Interviewer: What surface of the target does the binder cover?

Designer: A patch of short helices and loops on a conserved phage C-terminal domain-containing protein from Achromobacter marplatensis, mixing aromatic and basic side chains. All structures and outcomes here are computed, and none has been tested experimentally.

Interviewer: The target sequence is: MSGKPDVDPAEEPKSKPVKATNAQAREILAYLNARTGCDYRDVESNLSLIRARIDEGYSVQEVKAVIDDREAKWRGNDKMWPYMRPETLFGARKFSGYVGQVKPTAPGAGWWIKAGFGTPFEAENAGCSEKT

The starting minibinder is: MPMLEVEEEAIRIIARAKRNPNDNRVLRRALRRLRRVLRRLRRGLRRTEPGSNEAEMIEEDIRDTREDIRYVRRRIRRNERRRAAQ

Computed backbone of the complex, before any changes:
Amino acid sequence: MSGKPDVDPAEEPKSKPVKATNAQAREILAYLNARTGCDYRDVESNLSLIRARIDEGYSVQEVKAVIDDREAKWRGNDKMWPYMRPETLFGARKFSGYVGQVKPTAPGAGWWIKAGFGTPFEAENAGCSEKT
Amino acid sequence: MPMLEVEEEAIRIIARAKRNPNDNRVLRRALRRLRRVLRRLRRGLRRTEPGSNEAEMIEEDIRDTREDIRYVRRRIRRNERRRAAQ
């Protein structure tokens, strides 16, 4: 147990730090690209932002949920759509606010969980839908 | 001129300041530039519909920029106190 810093930890993460992997970061980056149609490159500047959020204790599914929440709010808004990018979504200050605004879908929530997926987008990519 | 480019500039400025925490010349330059960023963000907010998603983003950017300014000012003061004690 080396490196015990005497700094004020962020109140949001309550558990022990979880070490992020590049595989987790790449999965999230691929998800962002799939949702936006962008081609954000697999480079350290992008991966490090994502790893930092996972290191703070956010799950891959929580990060994907933030992507979905922002996509739902910003798609079709020409002024906001360019903000669908790693620097904005996964920056330390903005990400915690976005996570706090993620809410369960009120009507029909959980059909994708019943189908075995963490997000409705993943379920739809596998050929599932709410009515099927 | 887009607000996104203003935010990107602020991110680069504070990153450089944090890489040079003991260099008051760098820190004072960062402070001047961040204050210009803050003025531009405030101008952009005035031209934005209140309560819109764009306004909320600019308000967050203003808050972040103000926090960065506070960090740089505190760092400058800490460095000046350290040098005066030598």
């Amino acid at each position: 147990m080396s490196g015990k810093p005497d700094v004020d930890p962020a109140e949001e993460p309550k558990s022990k730090p979880v070490k992020a992997t590049n595989a987790q970061a790449r999965e999230i980056l691929a998800y962002l690209n799939a949702r936006t149609g962008c081609d954000y490159r697999d480079v350290e500047s992008n991966l490090s932002l994502i790893r930092a959020r996972i290191d703070e204790g956010y799950s891959v599914q929580e990060v994907k949920a933030v992507i979905d929440d922002r996509e739902a709010k910003w798609r079709g808004n020409d002024k906001m759509w360019p903000y669908m990018r790693p620097e904005t979504l996964f920056g330390a200050r903005k990400f915690s606010g976005y996570v706090g605004q993620v809410k369960p879908t009120a009507p029909g929530a959980g059909w994708w969980i019943k189908a075995g997926f963490g997000t409705p987008f993943e379920a739809e990519n596998a050929g599932c839908s709410e009515k099927t | 001129m887009p607000m996104l480019e203003v935010e990107e500039e602020a991110i680069r400025i504070i990153a450089r300041a944090k890489r040079n925490p003991n260099d008051n010349r760098v820190l004072r330059r960062a402070l001047r530039r961040l204050r210009r960023v803050l003025r531009r963000l405030r101008r952009g907010l005035r031209r934005t519909e209140p309560g819109s998603n764009e306004a909320e983003m600019i308000e967050e950017d203003i808050r972040d920029t103000r926090e960065d300014i506070r960090y740089v000012r505190r760092r400058i003061r800490r460095n000046e106190r350290r040098r005066a004690a030598q």

What does N53Q, in the binder's third helix, do?

Designer: The start has no reliable pose, so Asn53 has no assignable contacts. With the change, predicted affinity increases greatly. Gln53 hydrogen bonds to the target's Asn77 and Lys73 backbone and rests against Met80, perhaps helped by its extra reach. This mutant becomes the reference, the design to beat.

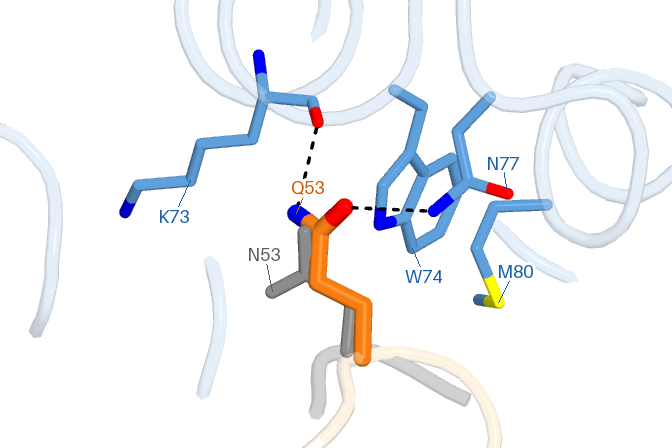
N53Q near target Lys73, Trp74, Asn77 and Met80, with the old side chain gray, the new one orange and target residues blue. In every panel, a dashed line is a polar contact in that particular model; the text goes by what most predictions agree on, which may be fewer bonds.

Interviewer: What about Q53L?

Designer: It replaces that hydrogen-bonding amide with hydrocarbon and is predicted to be harmful. Leucine lies against target Lys73 and Met80, but packing apparently cannot replace the bonds.

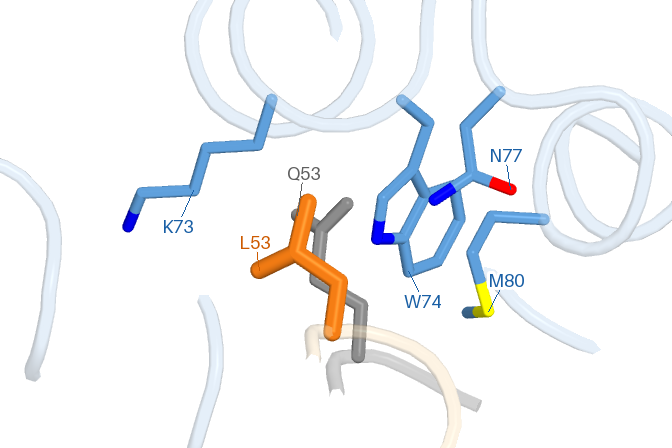
Q53L with target Lys73, Asn77 and Met80.

Interviewer: And E7W, in the first helix?

Designer: Binder Glu7 forms a salt bridge with target Arg85. The predicted effect is neutral, so Glu7 stays. Tryptophan contacts target Glu87, Thr88 and Lys94, and binder Ile11 reaches Arg93, possibly offsetting the lost bridges from Glu7 to Arg85 and binder Asp64 to Lys94.

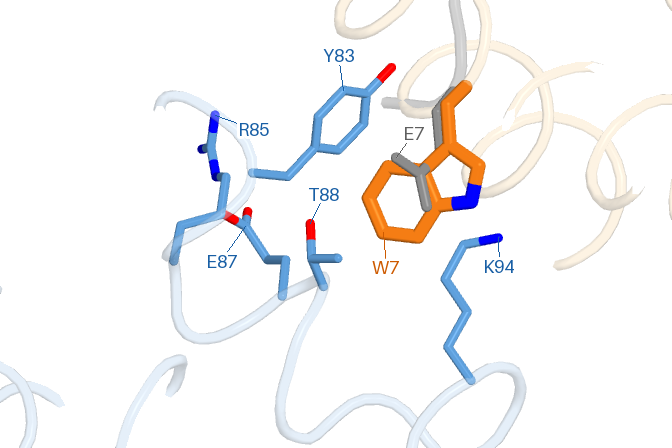
E7W with target Arg85, Glu87, Thr88 and Lys94.

Interviewer: Suppose Q53Y, M57W and D64E come together.

Designer: Besides Gln53, that alters binder Met57, nestled among target Trp74, Met80, Tyr83 and Lys94, and Asp64, which touches Arg93 and pairs with Lys94. The combination is computed to be strongly unfavorable. No dependable pose remains. Three larger side chains may crowd the interface, but none can be singled out.

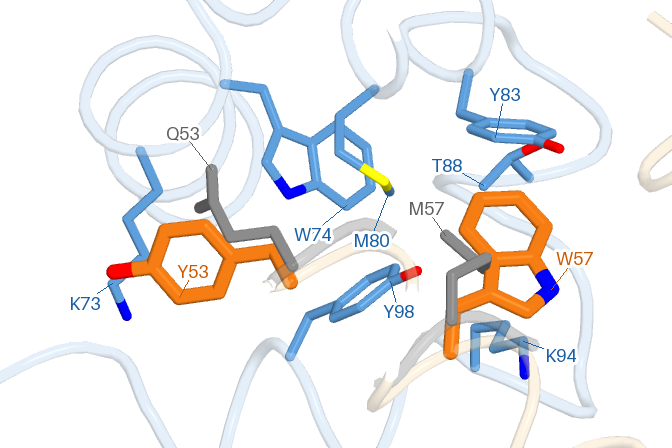
M57W and Q53Y with target Trp74, Met80, Tyr83 and Lys94.

Interviewer: How does D61E fare?

Designer: Binder Asp61 makes a salt bridge with target Lys94. Predicted affinity decreases. Glutamate keeps the charge but only grazes the lysine, suggesting that the pairing needs the shorter acid.

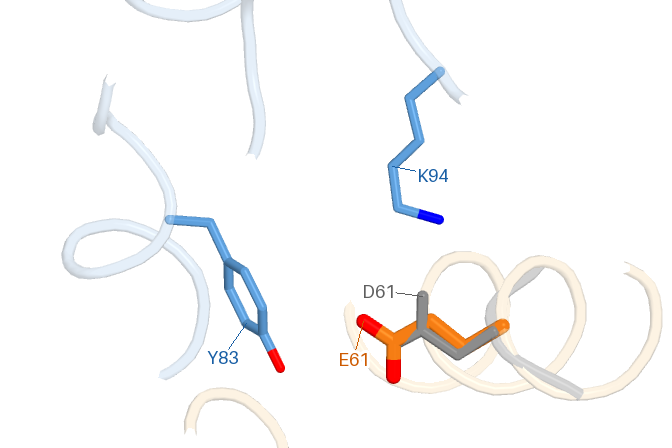
D61E with target Tyr83 and Lys94.

Interviewer: And Q53V?

Designer: This removes the amide bonded to target Lys73 and Asn77, and the predicted effect is strongly negative. The model finds no convincing pose. Short, branched and nonpolar, valine probably supplies neither the bonds nor leucine's packing.

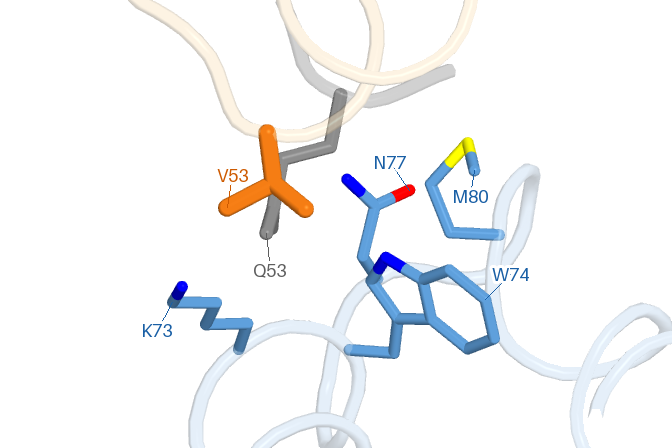
Q53V with target Lys73, Asn77 and Met80.

Interviewer: What happens with T48V and E60S?

Designer: Binder Thr48 lies in a loop without lasting target contact, while Glu60 pairs with target Lys94. Together they are predicted to be helpful and enter the reference. Ser60 hydrogen bonds to Lys94, Val48 stays clear, and Gln53 shifts to target Trp74. Serine may relieve a crowding of acids around the lysine, though neither change is tested alone.

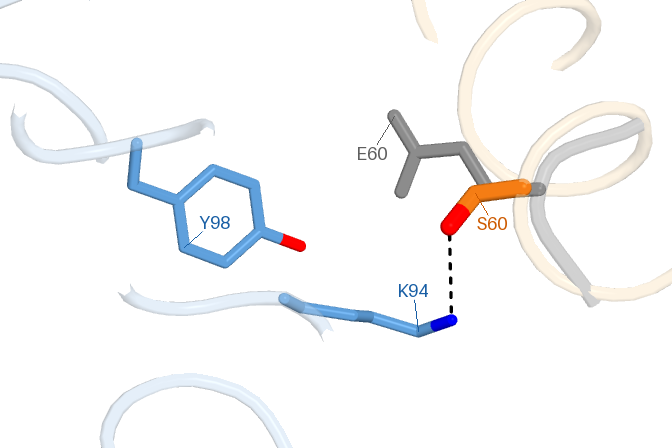
E60S with target Lys94 and Tyr98.

Interviewer: What does E8D do?

Designer: Binder Glu8 leans on target Arg85 and forms a salt bridge with it, but sits near the negative Glu87. The change is computed to be favorable and is kept. Aspartate holds the bridge with apparently less repulsion, while Gln53 returns to Lys73 and Asn77.

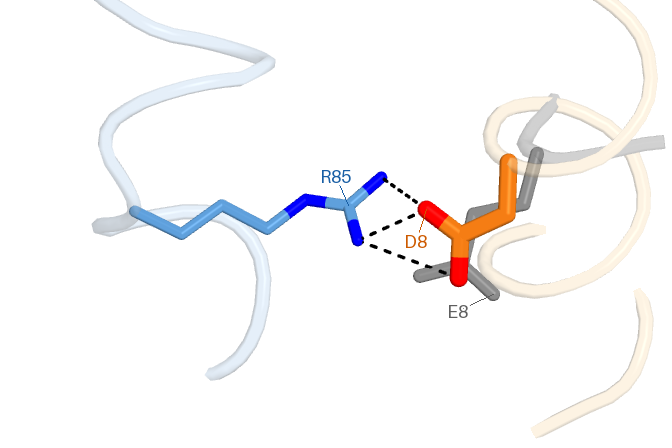
E8D with target Arg85.

Interviewer: And E7H?

Designer: Binder Glu7 now touches target Tyr83, pairs with Arg85 and hydrogen bonds to Thr88. Predicted affinity is about unchanged, so the reference stands. Histidine gives up the salt bridge but keeps the other two contacts and adds Lys94, which may compensate.

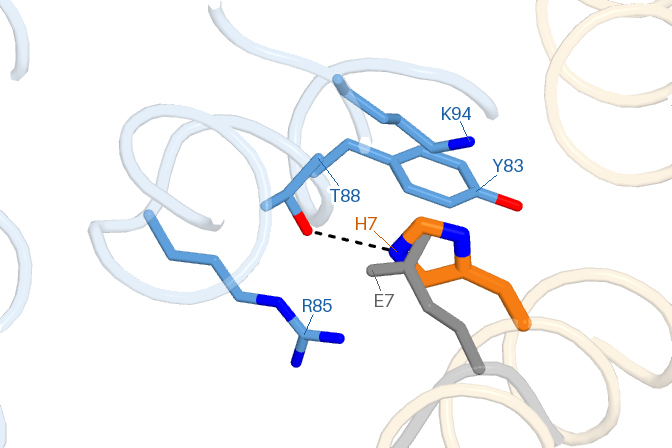
E7H with target Tyr83, Arg85, Thr88 and Lys94.

Interviewer: What about V37A, in the second helix?

Designer: Binder Val37 has no persistent target contact. Trimming it is predicted to be harmless, without a gain, so valine stays. Alanine is likewise off the interface.

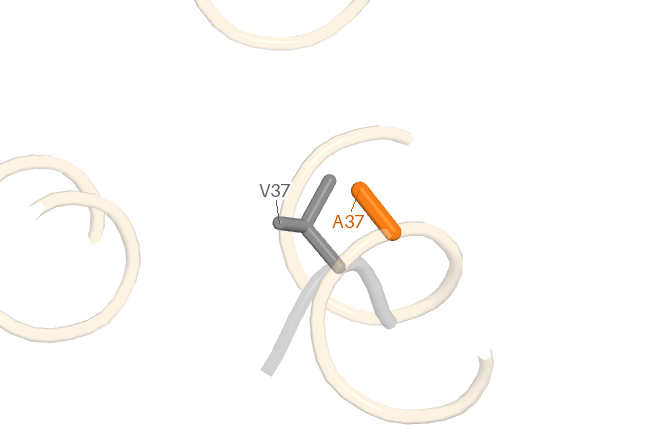
V37A, with no target residue near enough to draw.

Interviewer: How about L4A with Q53V?

Designer: Binder Leu4 lies against target Pro82, Tyr83 and Arg85, with a backbone hydrogen bond to Tyr83, and Gln53 bonds to Lys73 and Asn77. Predicted affinity decreases sharply. Ala4 packs against Tyr83 alone, Val53 against Met80 alone, and Glu7 loses its contacts. Valine is already costly by itself, so alanine's share is uncertain.

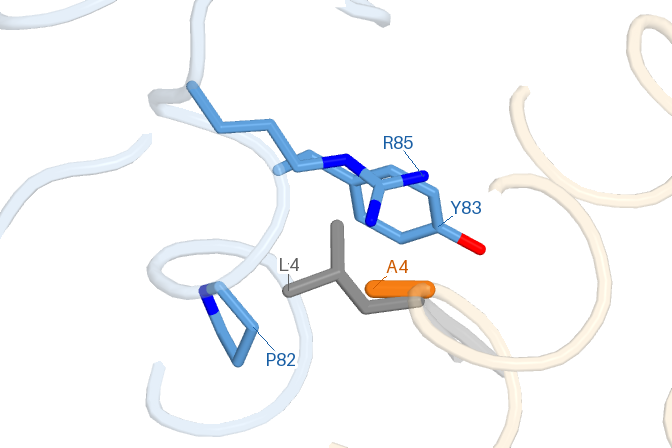
L4A with target Pro82, Tyr83 and Arg85, the old binder overlaid on the new pose.

Interviewer: And E54G?

Designer: Binder Glu54 rests against target Lys79 and Met80. The predicted effect is negative. Glycine hardly reaches Met80, and probably both removes packing and loosens the helix.

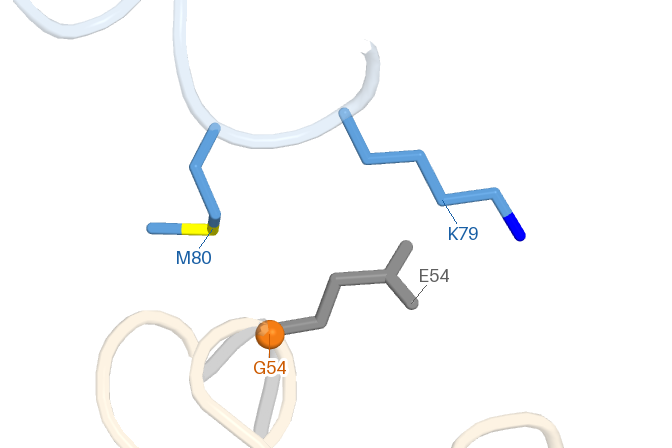
E54G with target Lys79 and Met80.

Interviewer: What comes of L4F with D8E?

Designer: Binder Leu4 covers target Pro82, Tyr83 and Arg85, and Asp8 pairs with Arg85. This mutant is computed to be highly unfavorable. The salt bridge survives, but Phe4 misses Pro82, and Glu7 loses Tyr83 and Thr88. Undoing E8D likely contributes, and the ring may displace the first helix.

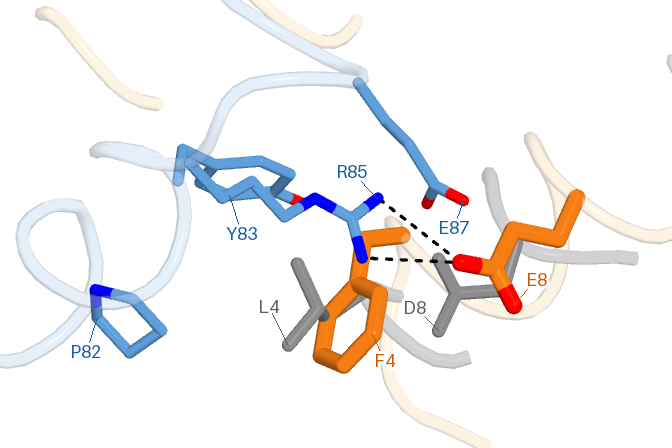
L4F and D8E with target Pro82, Tyr83, Arg85 and Glu87.

Interviewer: And M3Y?

Designer: Binder Met3 only brushes target Tyr83. The change is predicted to be harmful. Tyrosine makes equally little contact, so the interface does not explain the loss.

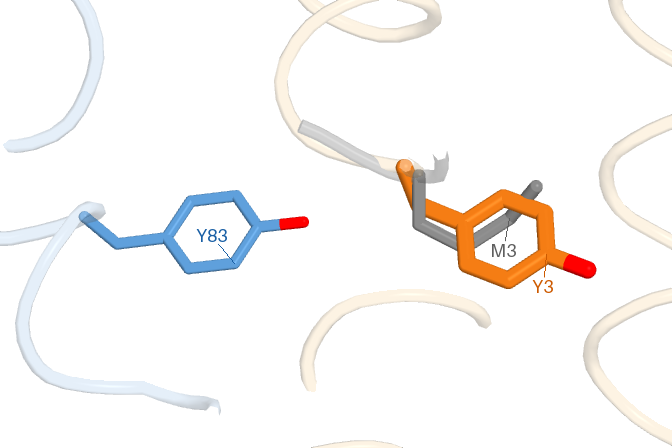
M3Y with target Tyr83.

Interviewer: What about M1K?

Designer: Met1, at the binder's tip, has no regular target partner. Predicted affinity stays about level, and the change is not kept. Lysine finds no partner either.

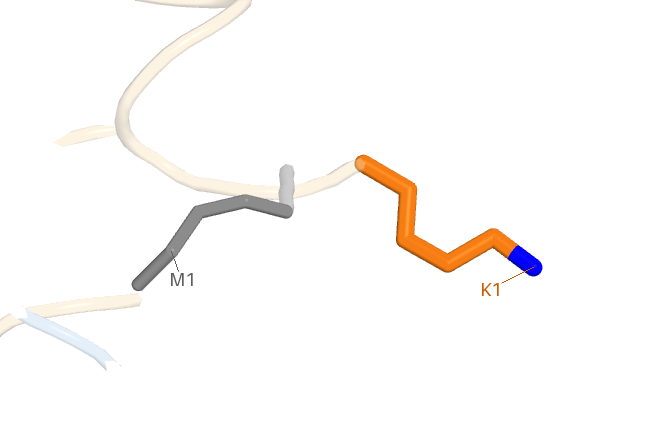
M1K, the old binder overlaid on the new pose, with no target residue near enough to draw.

Interviewer: Suppose P2S, E7H and D68T are combined.

Designer: Binder Pro2 is off the interface, Glu7 contacts target Tyr83, Arg85 and Thr88, and Asp68 pairs with Arg93. The predicted effect is positive, and all three join the reference. His7 packs against Tyr83 and bonds to Thr88, Gln53 switches to Trp74, and Ser2 and Thr68 make no stable contact. E7H alone is neutral, so the other changes or the combination presumably matter, but the contacts do not show how.

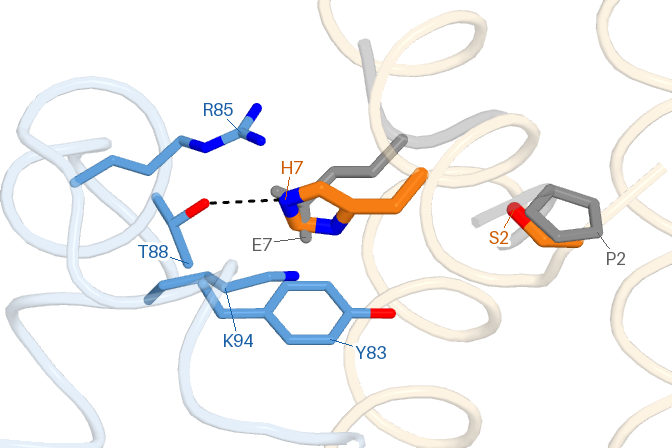
E7H and P2S with target Tyr83, Arg85, Thr88 and Lys94.

Interviewer: And Q53N, restoring the original residue?

Designer: Gln53 now hydrogen bonds to target Trp74 and packs against it and Met80. The reversal is predicted to be harmless but no better, so glutamine stays. Asparagine keeps the packing and bonds to the Lys73 backbone. Glutamine's early advantage thus seems to depend on the rest of the binder; here either amide serves.

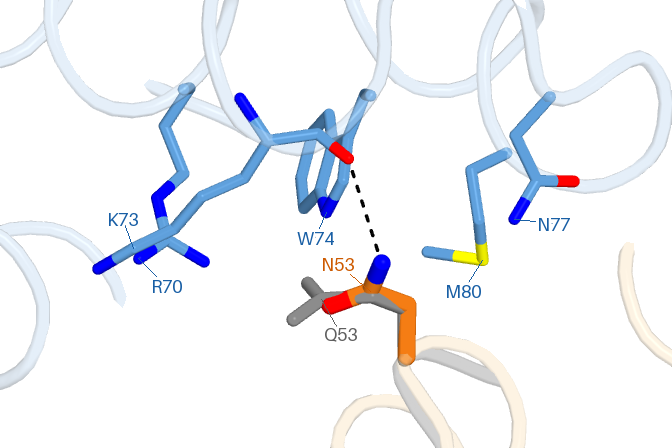
Q53N with target Lys73, Trp74 and Met80.

Interviewer: What do L4H, D8Q and E67I do together?

Designer: Binder Leu4 touches target Tyr83, Asp8 pairs with Arg85, and Glu67 lies along Arg93 in a salt bridge. Predicted affinity decreases greatly. The pose becomes unreliable, plausibly because two charge pairs and a hydrophobic contact are disturbed at once.

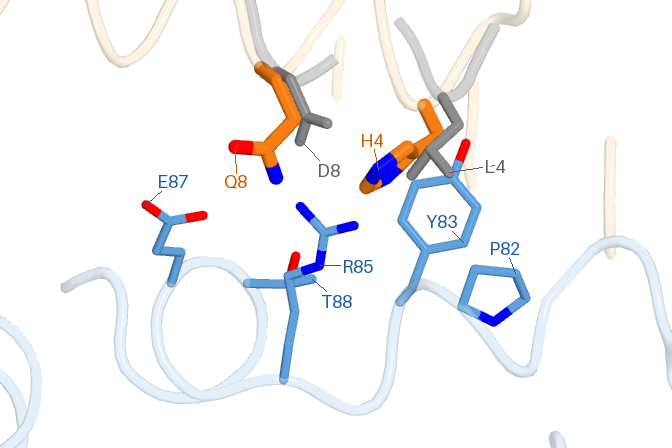
L4H and D8Q, overlaid on the earlier design's pose, with target Tyr83, Arg85 and Glu87.

Interviewer: And H7F with E54D?

Designer: Binder His7 contacts target Tyr83 and hydrogen bonds to Thr88, while Glu54 rests on Lys79. The pair is computed to be unfavorable. Phe7 moves to Arg85, Glu87 and Lys94, and Asp54 gains a salt bridge with Lys79. Losing the Thr88 bond might matter, but tryptophan is tolerated without it earlier, and the shorter acid could also be responsible.

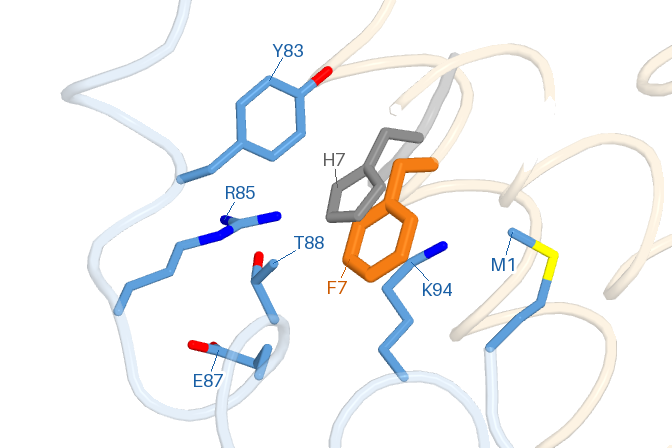
H7F with target Tyr83, Arg85, Glu87, Thr88 and Lys94.

Interviewer: Which design is best overall?

Designer: The reference carrying P2S, E7H, E8D, T48V, N53Q, E60S and D68T. It is predicted to bind far better than the start, with a confidently modelled interface.

Its sequence is: MSMLEVHDEAIRIIARAKRNPNDNRVLRRALRRLRRVLRRLRRGLRRVEPGSQEAEMIESDIRDTRETIRYVRRRIRRNERRRAAQ

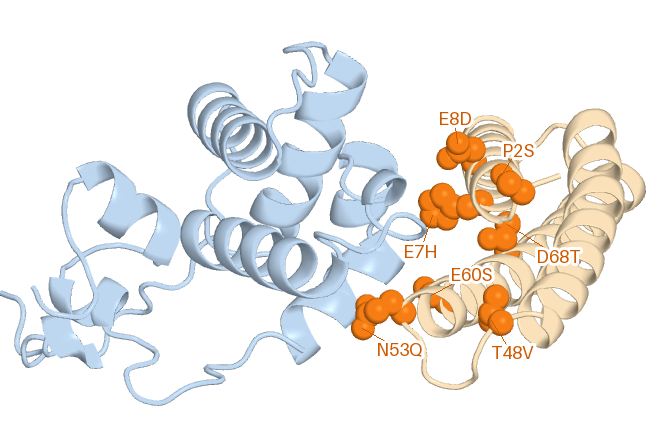
The final complex, target pale blue and binder pale orange, with side chains that differ from the start as orange spheres.

Interviewer: So what does this target want from a binder?

Designer: On the binder's third helix, the predictions favor an amide at 53, hydrogen bonding near target Lys73, Trp74 and Asn77. Glu54 rests on target Lys79, and Met57 sits among Trp74, Met80, Tyr83 and Lys94, though it is never varied alone. Binder Ser60, Asp61 and Asp64 engage target Lys94, and Glu67 pairs with Arg93.

On the first helix, they favor leucine at 4 against target Tyr83 and a short acid at 8 for Arg85. Position 7 is more tolerant, accepting glutamate, histidine or tryptophan.

They argue against nonpolar side chains at 53, glycine at 54, tyrosine at 3 and longer acids at 8 or 61. Replacing Leu4 or enlarging the central side chains also fares badly, though only in combined changes.